Nanobody variants against an Impact N-terminal domain

A helical isoleucine, with the starting nanobody's phenylalanines gathered around it, marked the binding site on an Impact N-terminal domain-containing protein from the Terrabacteria group. All structures and binding outcomes here came from computational prediction, not measurement.

Target sequence: MKLLNTYTLEVKKSKFICYYYEVNTVEEVKNIIESLKKEHKKARHIPYAYKIDQIIKKSDDKEPSGTSGMPILNIIEKNNLNHVLIAVVRYFGGIKLGAGGLIRAYGNAAKEGIKVN

Starting nanobody: EVQLVESGGGLVQAGGFLRLSCELRGSTLSGVFVAWFRQAPGKEREFVAGMNEKPVYEEFVKGRFTISRDNAKSTVYLQMSSLKPEDTAIYFCARLGGAGGGDESEDGFYWGRGTQVTVSS

Folding the sequences together gives this model.
Amino acid sequence: MKLLNTYTLEVKKSKFICYYYEVNTVEEVKNIIESLKKEHKKARHIPYAYKIDQIIKKSDDKEPSGTSGMPILNIIEKNNLNHVLIAVVRYFGGIKLGAGGLIRAYGNAAKEGIKVN
Amino acid sequence: EVQLVESGGGLVQAGGFLRLSCELRGSTLSGVFVAWFRQAPGKEREFVAGMNEKPVYEEFVKGRFTISRDNAKSTVYLQMSSLKPEDTAIYFCARLGGAGGGDESEDGFYWGRGTQVTVSS
Repeated sequence: MKLLNTYTLEVKKSKFICYYYEVNTVEEVKNIIESLKKEHKKARHIPYAYKIDQIIKKSDDKEPSGTSGMPILNIIEKNNLNHVLIAVVRYFGGIKLGAGGLIRAYGNAAKEGIKVN
Repeated sequence: EVQLVESGGGLVQAGGFLRLSCELRGSTLSGVFVAWFRQAPGKEREFVAGMNEKPVYEEFVKGRFTISRDNAKSTVYLQMSSLKPEDTAIYFCARLGGAGGGDESEDGFYWGRGTQVTVSS
């Protein structure tokens, strides 16, 4: 597994930290998500998506259904990525974004996060 | 190529009802998040409701609209009730996920052409 990029987006005081990984196994994904939870203990949500050949998974991690995992997965599929995990750590900033705001924020964080220099 | 075809818009009196339909041509609903957005004159496009397995609603909906899907017809519906003049807008169907190419917005949505809803007082 290899960290390829990180990107931080702020919207209405909420912070979205995208982590873009190369991964080869589901076990690597589980280890990365556990590590992110330990590093970001105060974060309320770490939605993610990954694709490893025919294995495709997404998680909203207690965000409203379809507002985070799906936007992230869409970035993976639209860019024909494979053997990748995109996880976005969210810190709530005190201002609700609404469902539409979440969809845009997670999508934009993932979209920028995959831009590797 | 996947096309999104909206229908069901029109002119209604305040307090009235409309049912919007969004048909996905060239795709099933499997693995797809379908959403309704709206754009009133002079305003930005705003999220109304969306669905993959479960519905999600923007706060202003307040129970007045219901999103549902018919997998056999590859169609998503927006049942609108208690309509108000401020609901007047072009309603767009949009999708995330699924197979196929086509033009997309910056945030990864693939958009339909929209259907006009006009609510008179």

Numbering ran sequentially along each chain, without an antibody scheme. That isoleucine, target I103, met binder F33 in CDR1, F47 in the framework and F109 in CDR3. CDR2 reached target T67, G98 and A99, while CDR3 contacted target P71, N74, K78, R104 and K111. Each variant carried substitutions in the binder and was compared with the baseline, the best design up to then.

Variant 1. The sequence containing G to N at position 31, G to L at 97 and A to L at 99 was predicted to bind more tightly and became the baseline. L97 kept the glycine's backbone hydrogen bond to target N74 and added packing against target M70, L73, N74 and E77. Position 31 still only grazed the target and 99 made no lasting contact, so L97 was the likeliest contributor, though it was not tested alone.

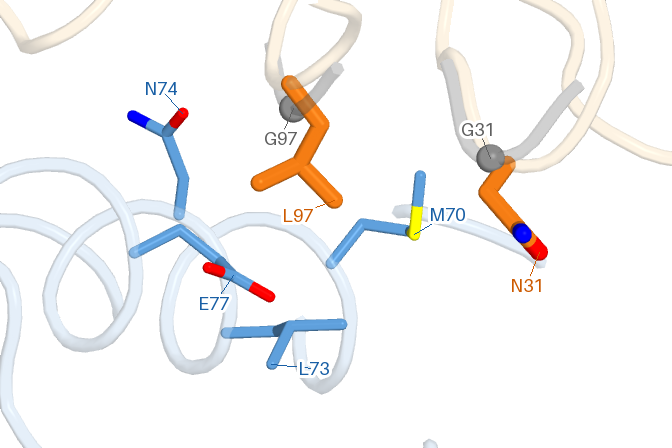
G to L at 97 and G to N at 31 near target M70, L73, N74 and E77, with old side chains gray, new ones orange and target residues blue. Each close-up shows one of several predicted models, with close polar atoms joined by dashes; only those that persist from model to model count as bonds in the text.

Variant 2. G to L at position 108 was judged beneficial to predicted binding and was carried forward. The backbone bond to target N74 stayed, and the leucine settled against target R104 and G107. Binder D107 lost its salt bridge to target R104, while binder E106 gained a backbone bond to target K111. A helical glycine leaves room on the surface, which the leucine probably filled.

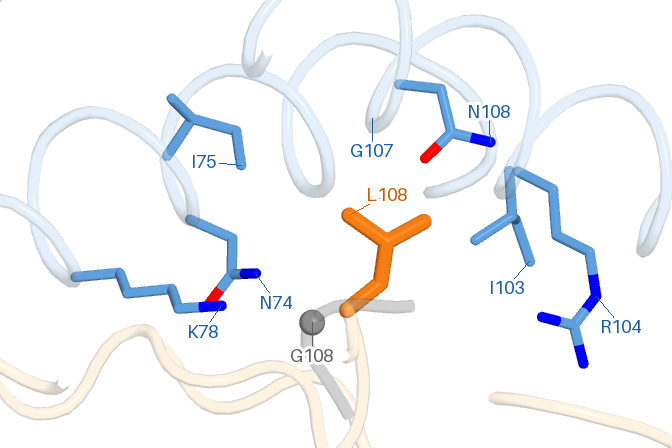
G to L at 108 near target N74, R104 and G107.

Variant 3. F to Y at position 33, L to F at 99 and L to G at 108 gave a binder predicted to be far looser than the baseline. Y33 kept the phenylalanine's partners, and F99 only brushed target K78. G108 lost both the packing and the backbone bond, in keeping with the leucine's earlier benefit, although the other substitutions may have contributed.

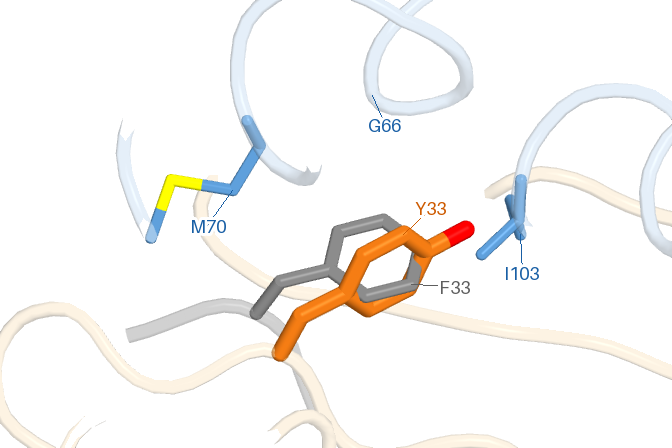
F to Y at 33 near target G66, M70 and I103.

Variant 4. With E to D at position 58, L to F at 97, D to S at 107 and F to V at 109 introduced, predicted affinity fell sharply. No reliable binding arrangement emerged. E58 had hydrogen-bonded to the backbone of target A99 and G100, and F109 had rested on target I103. Shorter side chains may have fallen short of both sites.

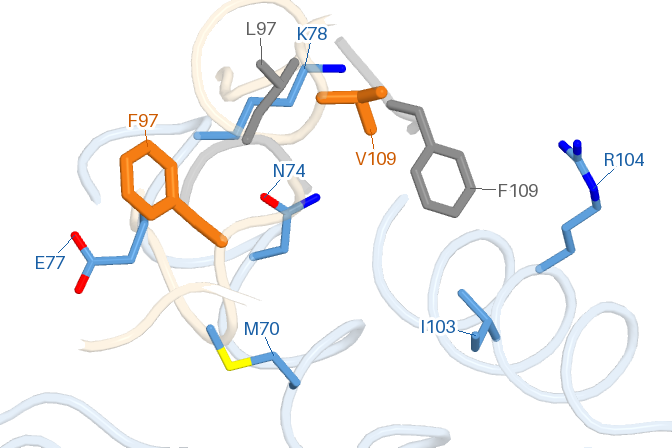
L to F at 97 and F to V at 109, overlaid on the earlier pose near target N74, K78 and I103.

Variant 5. The sequence containing L to F at position 96, G to Y at 98, E to V at 106 and F to R at 109 was predicted to bind far more loosely. Its placement was uncertain. L96 had lain against target M70, P71 and N74, with binder G98 also bonded to that asparagine, so aromatic rings may have crowded the helix.

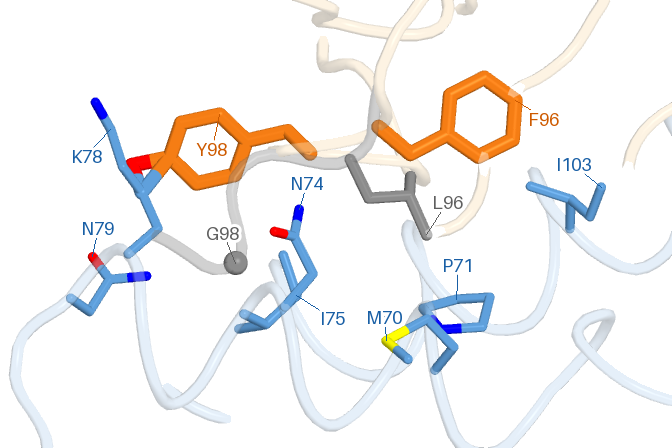
L to F at 96 and G to Y at 98 near target M70, P71 and N74.

Variant 6. L to M at position 96, E to D at 106 and L to D at 108 were together strongly detrimental to modelled binding. M96 no longer reached target M70, and D106 lost the glutamate's backbone bond and salt bridge to target K111. D108 paired with that lysine instead but gave up the leucine's packing, apparently a poor exchange.

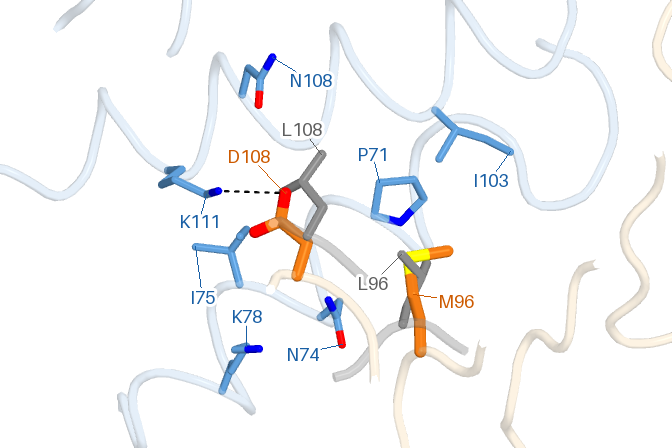
L to D at 108 and L to M at 96 near target P71, N74 and K111.

Variant 7. E to A at position 106 left the binder likely much looser than the baseline, by prediction. Alanine made only glancing contact with target K111, where glutamate had formed a salt bridge and a backbone bond. This lone substitution suggested that the link mattered in the baseline's current pose.

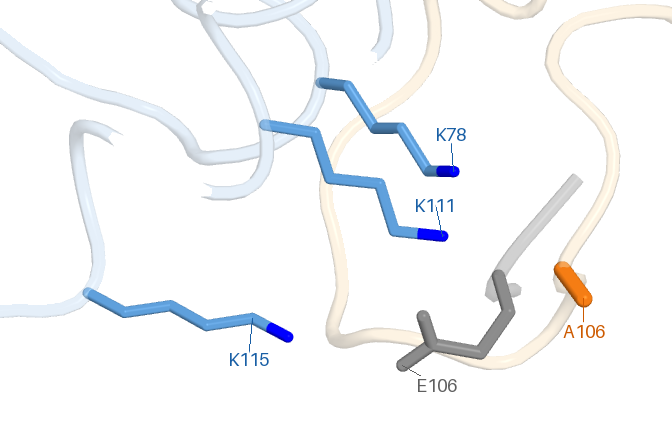
E to A at 106 near target K78, K111 and K115.

Variant 8. With L to I at position 97, G to L at 101 and L to V at 108 introduced, computed affinity dropped steeply. The complex could not be modelled with confidence. Both leucines had combined packing with backbone bonds to target N74, which residues branched close to the backbone might have disturbed.

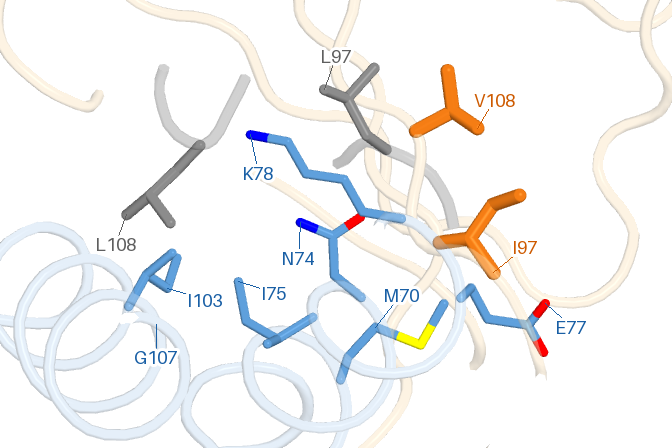
L to V at 108 and L to I at 97, overlaid on the earlier pose near target N74, K78 and G107.

Variant 9. The sequence containing S to K at position 105 was expected to bind much more loosely. The serine's backbone bond to target K78 gave way to a marginal contact. Bringing a positive charge toward that lysine plausibly displaced the loop.

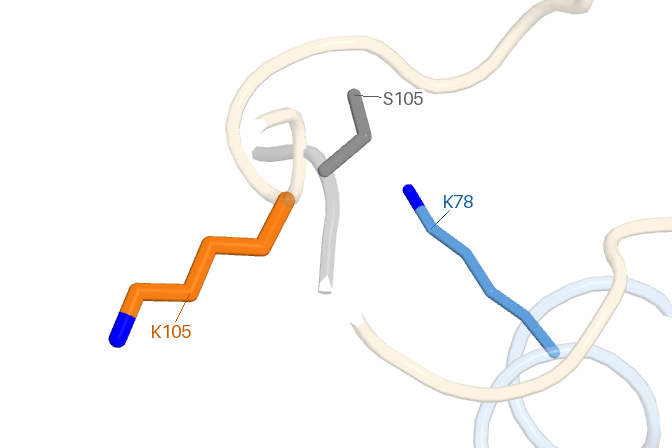
S to K at 105 near target K78.

Variant 10. The predicted verdict on V to W at position 56, L to H at 97, G to Q at 101 and D to Q at 107 was highly detrimental. No dependable pose was found. V56 had sat against target T67, where tryptophan may have been too large, but no single cause could be separated.

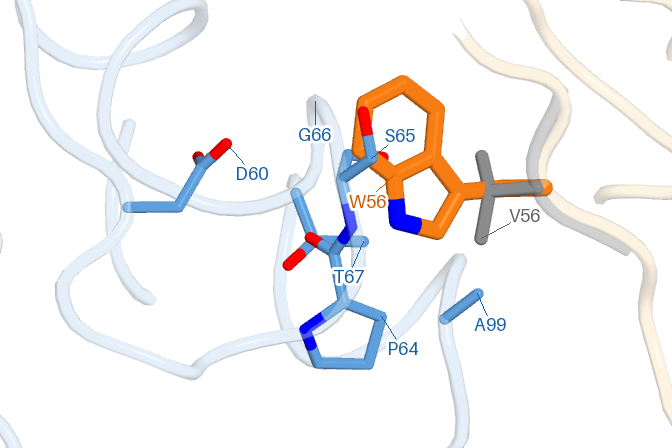
V to W at 56, overlaid on the earlier pose near target S65, G66 and T67.

Variant 11. N to H at position 31, V to Y at 32 and G to D at 102 yielded a binder modelled as far looser than the baseline. Its position on the target was unresolved. The original residues had only skimmed target M70 or K78, so their contacts did not explain the loss.

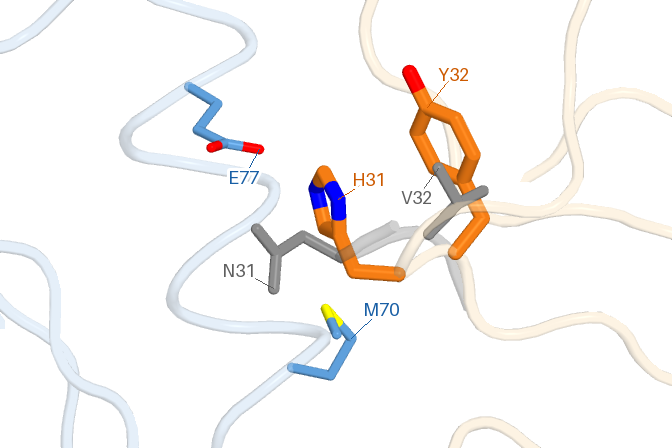
N to H at 31 and V to Y at 32 near target M70 and E77.

Variant 12. With N to W at position 31, L to Y at 97, G to E at 100 and S to L at 105 introduced, predicted affinity fell a long way. No trustworthy complex resulted. Every replacement added bulk, and E100 put an acid where glycine had grazed target E77. Crowding or repulsion could have been responsible.

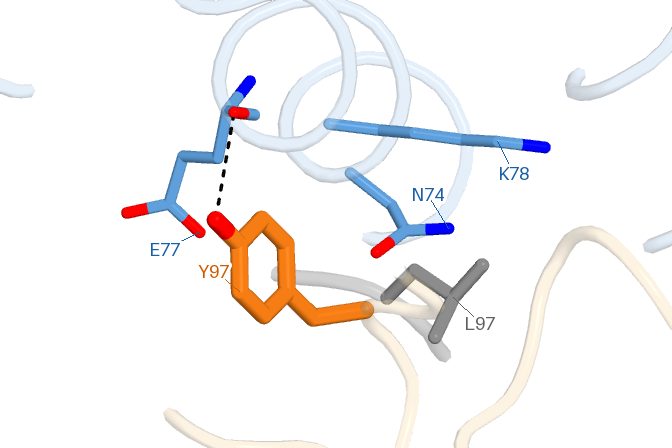
L to Y at 97 near target N74, E77 and K78.

Variant 13. The sequence containing L to G at position 96, G to E at 101 and L to I at 108 was computed to bind far more loosely. The docking was uncertain. Glycine removed the side chain that had covered target M70, P71 and N74, a plausible cost, though not an isolated one.

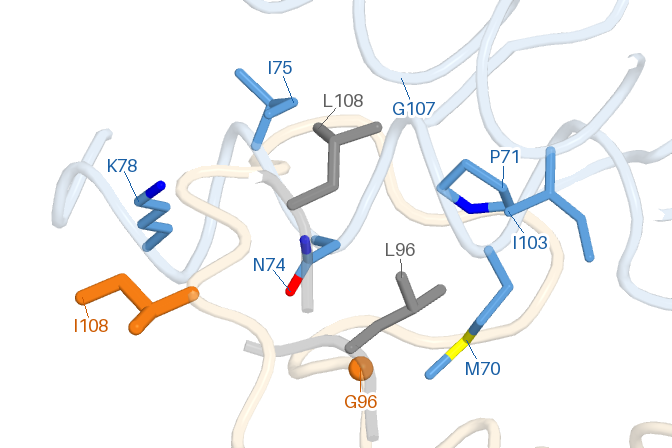
L to I at 108 and L to G at 96, overlaid on the earlier pose near target P71, N74 and G107.

Variant 14. E to K at position 59 was rated severely detrimental to predicted binding. The glutamate had no persistent contact, but the lysine came close to target K96. Binder E58 also lost its packing on target G98, and binder F33 on target M70. Repulsion between the lysines probably unsettled the interface.

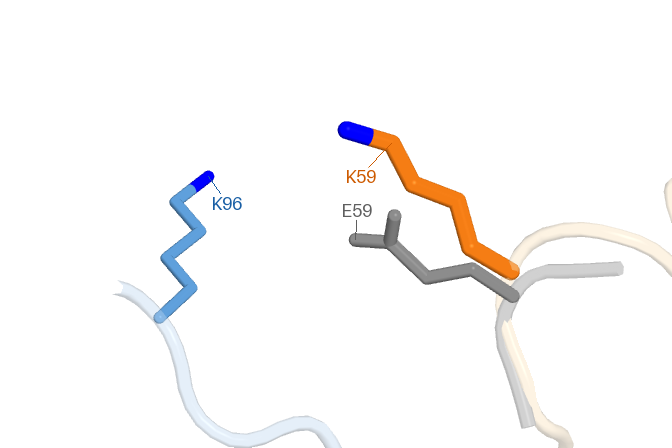
E to K at 59 near target K96.

Variant 15. K to E at position 54, L to D at 97, L to S at 99 and E to A at 106 gave a binder predicted to be tighter, which became the baseline. The pose shifted: binder G98 moved its backbone bond from target N74 to N79, and binder V56 moved from target T67 to G66. None of the new side chains made firm contact, and binder R95 approached the like-charged target K78, so the contacts did not readily explain the gain. Alanine at 106, costly alone, was tolerated here, perhaps because the new pose relied less on target K111.

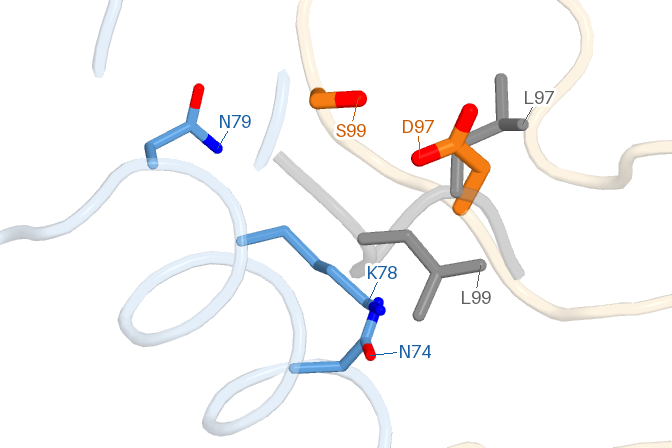
L to D at 97 and L to S at 99 near target N74, K78 and N79, with the old binder overlaid on the new pose.

Variant 16. With F to L at position 33 introduced, modelled affinity fell markedly. Leucine still touched target I103 but no longer M70, and binder G98 lost its bond to target N79. New packing by binder N52 and F109 did not compensate, suggesting that the ring was needed to span target M70 and I103.

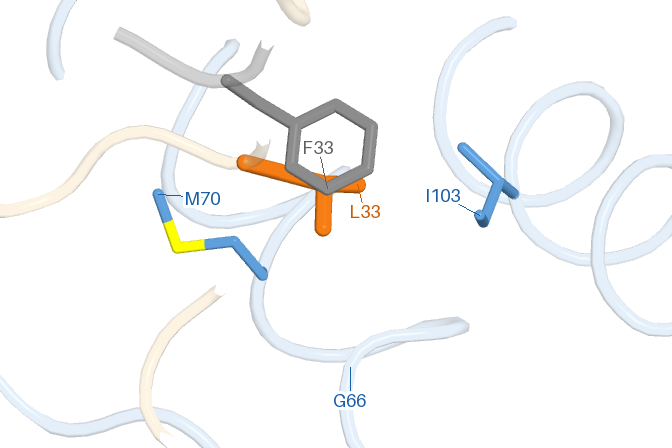
F to L at 33 near target G66, M70 and I103.

Variant 17. The sequence containing N to E at position 31, F to D at 33, L to P at 96 and D to F at 103 was predicted to bind much more loosely. No credible pose remained. D33 replaced the ring on target M70 and I103 with a charge, and proline may have distorted CDR3 beside target N74.

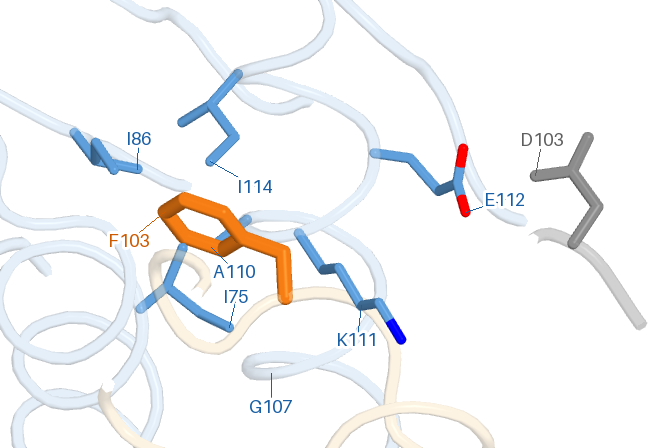
D to F at 103, overlaid on the earlier pose near target G107, K111 and I114.

Variant 18. N to G at position 31, D to G at 97 and L to D at 108 were jointly very detrimental to computed binding. The pose shifted again, restoring backbone bonds from 97 and 108 to target N74 but losing the bond to target N79. As in variant 6, D108 traded packing on target R104 and G107 for a salt bridge to target K111, seemingly without recovering the cost.

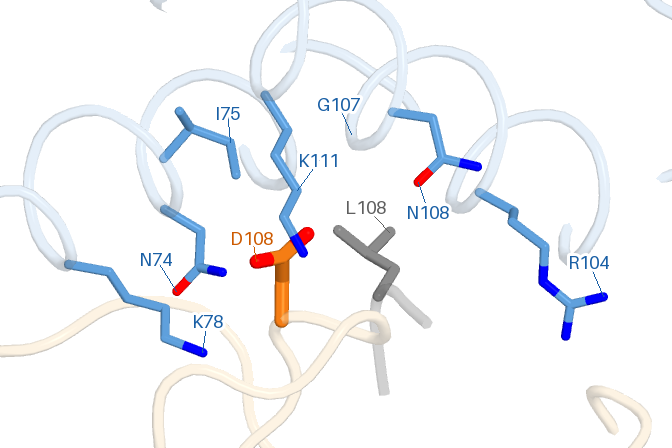
L to D at 108 near target N74, R104, G107 and K111.

Variant 15 was the best design overall, with a confidently modelled interface and far better predicted binding than the start. It differed from the start by carrying N31, E54, D97, S99, A106 and L108.

Final nanobody: EVQLVESGGGLVQAGGFLRLSCELRGSTLSNVFVAWFRQAPGKEREFVAGMNEEPVYEEFVKGRFTISRDNAKSTVYLQMSSLKPEDTAIYFCARLDGSGGGDESADLFYWGRGTQVTVSS

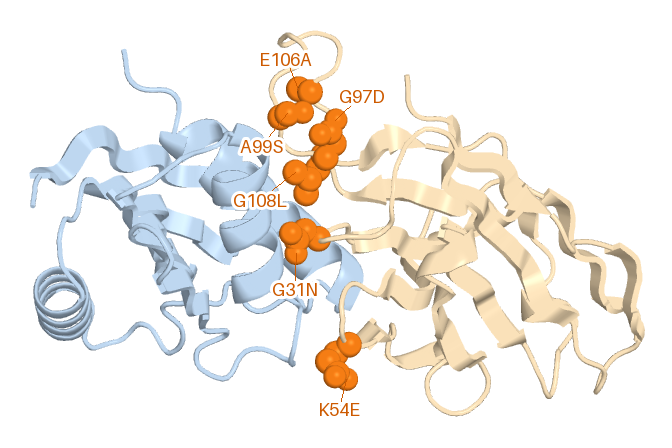
The final complex, with the target pale blue, the binder pale orange and side chains that differ from the start as orange spheres.

The predictions favored a hydrophobic core: binder F33 across target M70 and I103, and binder L108 against target R104 and G107, both supported by single substitutions. The best model also placed binder F47 on target A99, G100 and I103, F37 on target R104, V56 on target G66 and L96 on target N74. Its polar anchors were binder E58, bonded to the backbone of target A99 and G100, and the backbone of binder G98, bonded to target N79. Preferences at binder 97 and 106 appeared to depend on the pose.

The predictions disfavored shrinking the ring at binder 33 or placing lysine at 59 or 105, near target K96 and K78. Aspartate or branching close to the backbone at 108, and bulkier residues across the CDR loops, also fared poorly, though only in combinations that left their individual effects unresolved.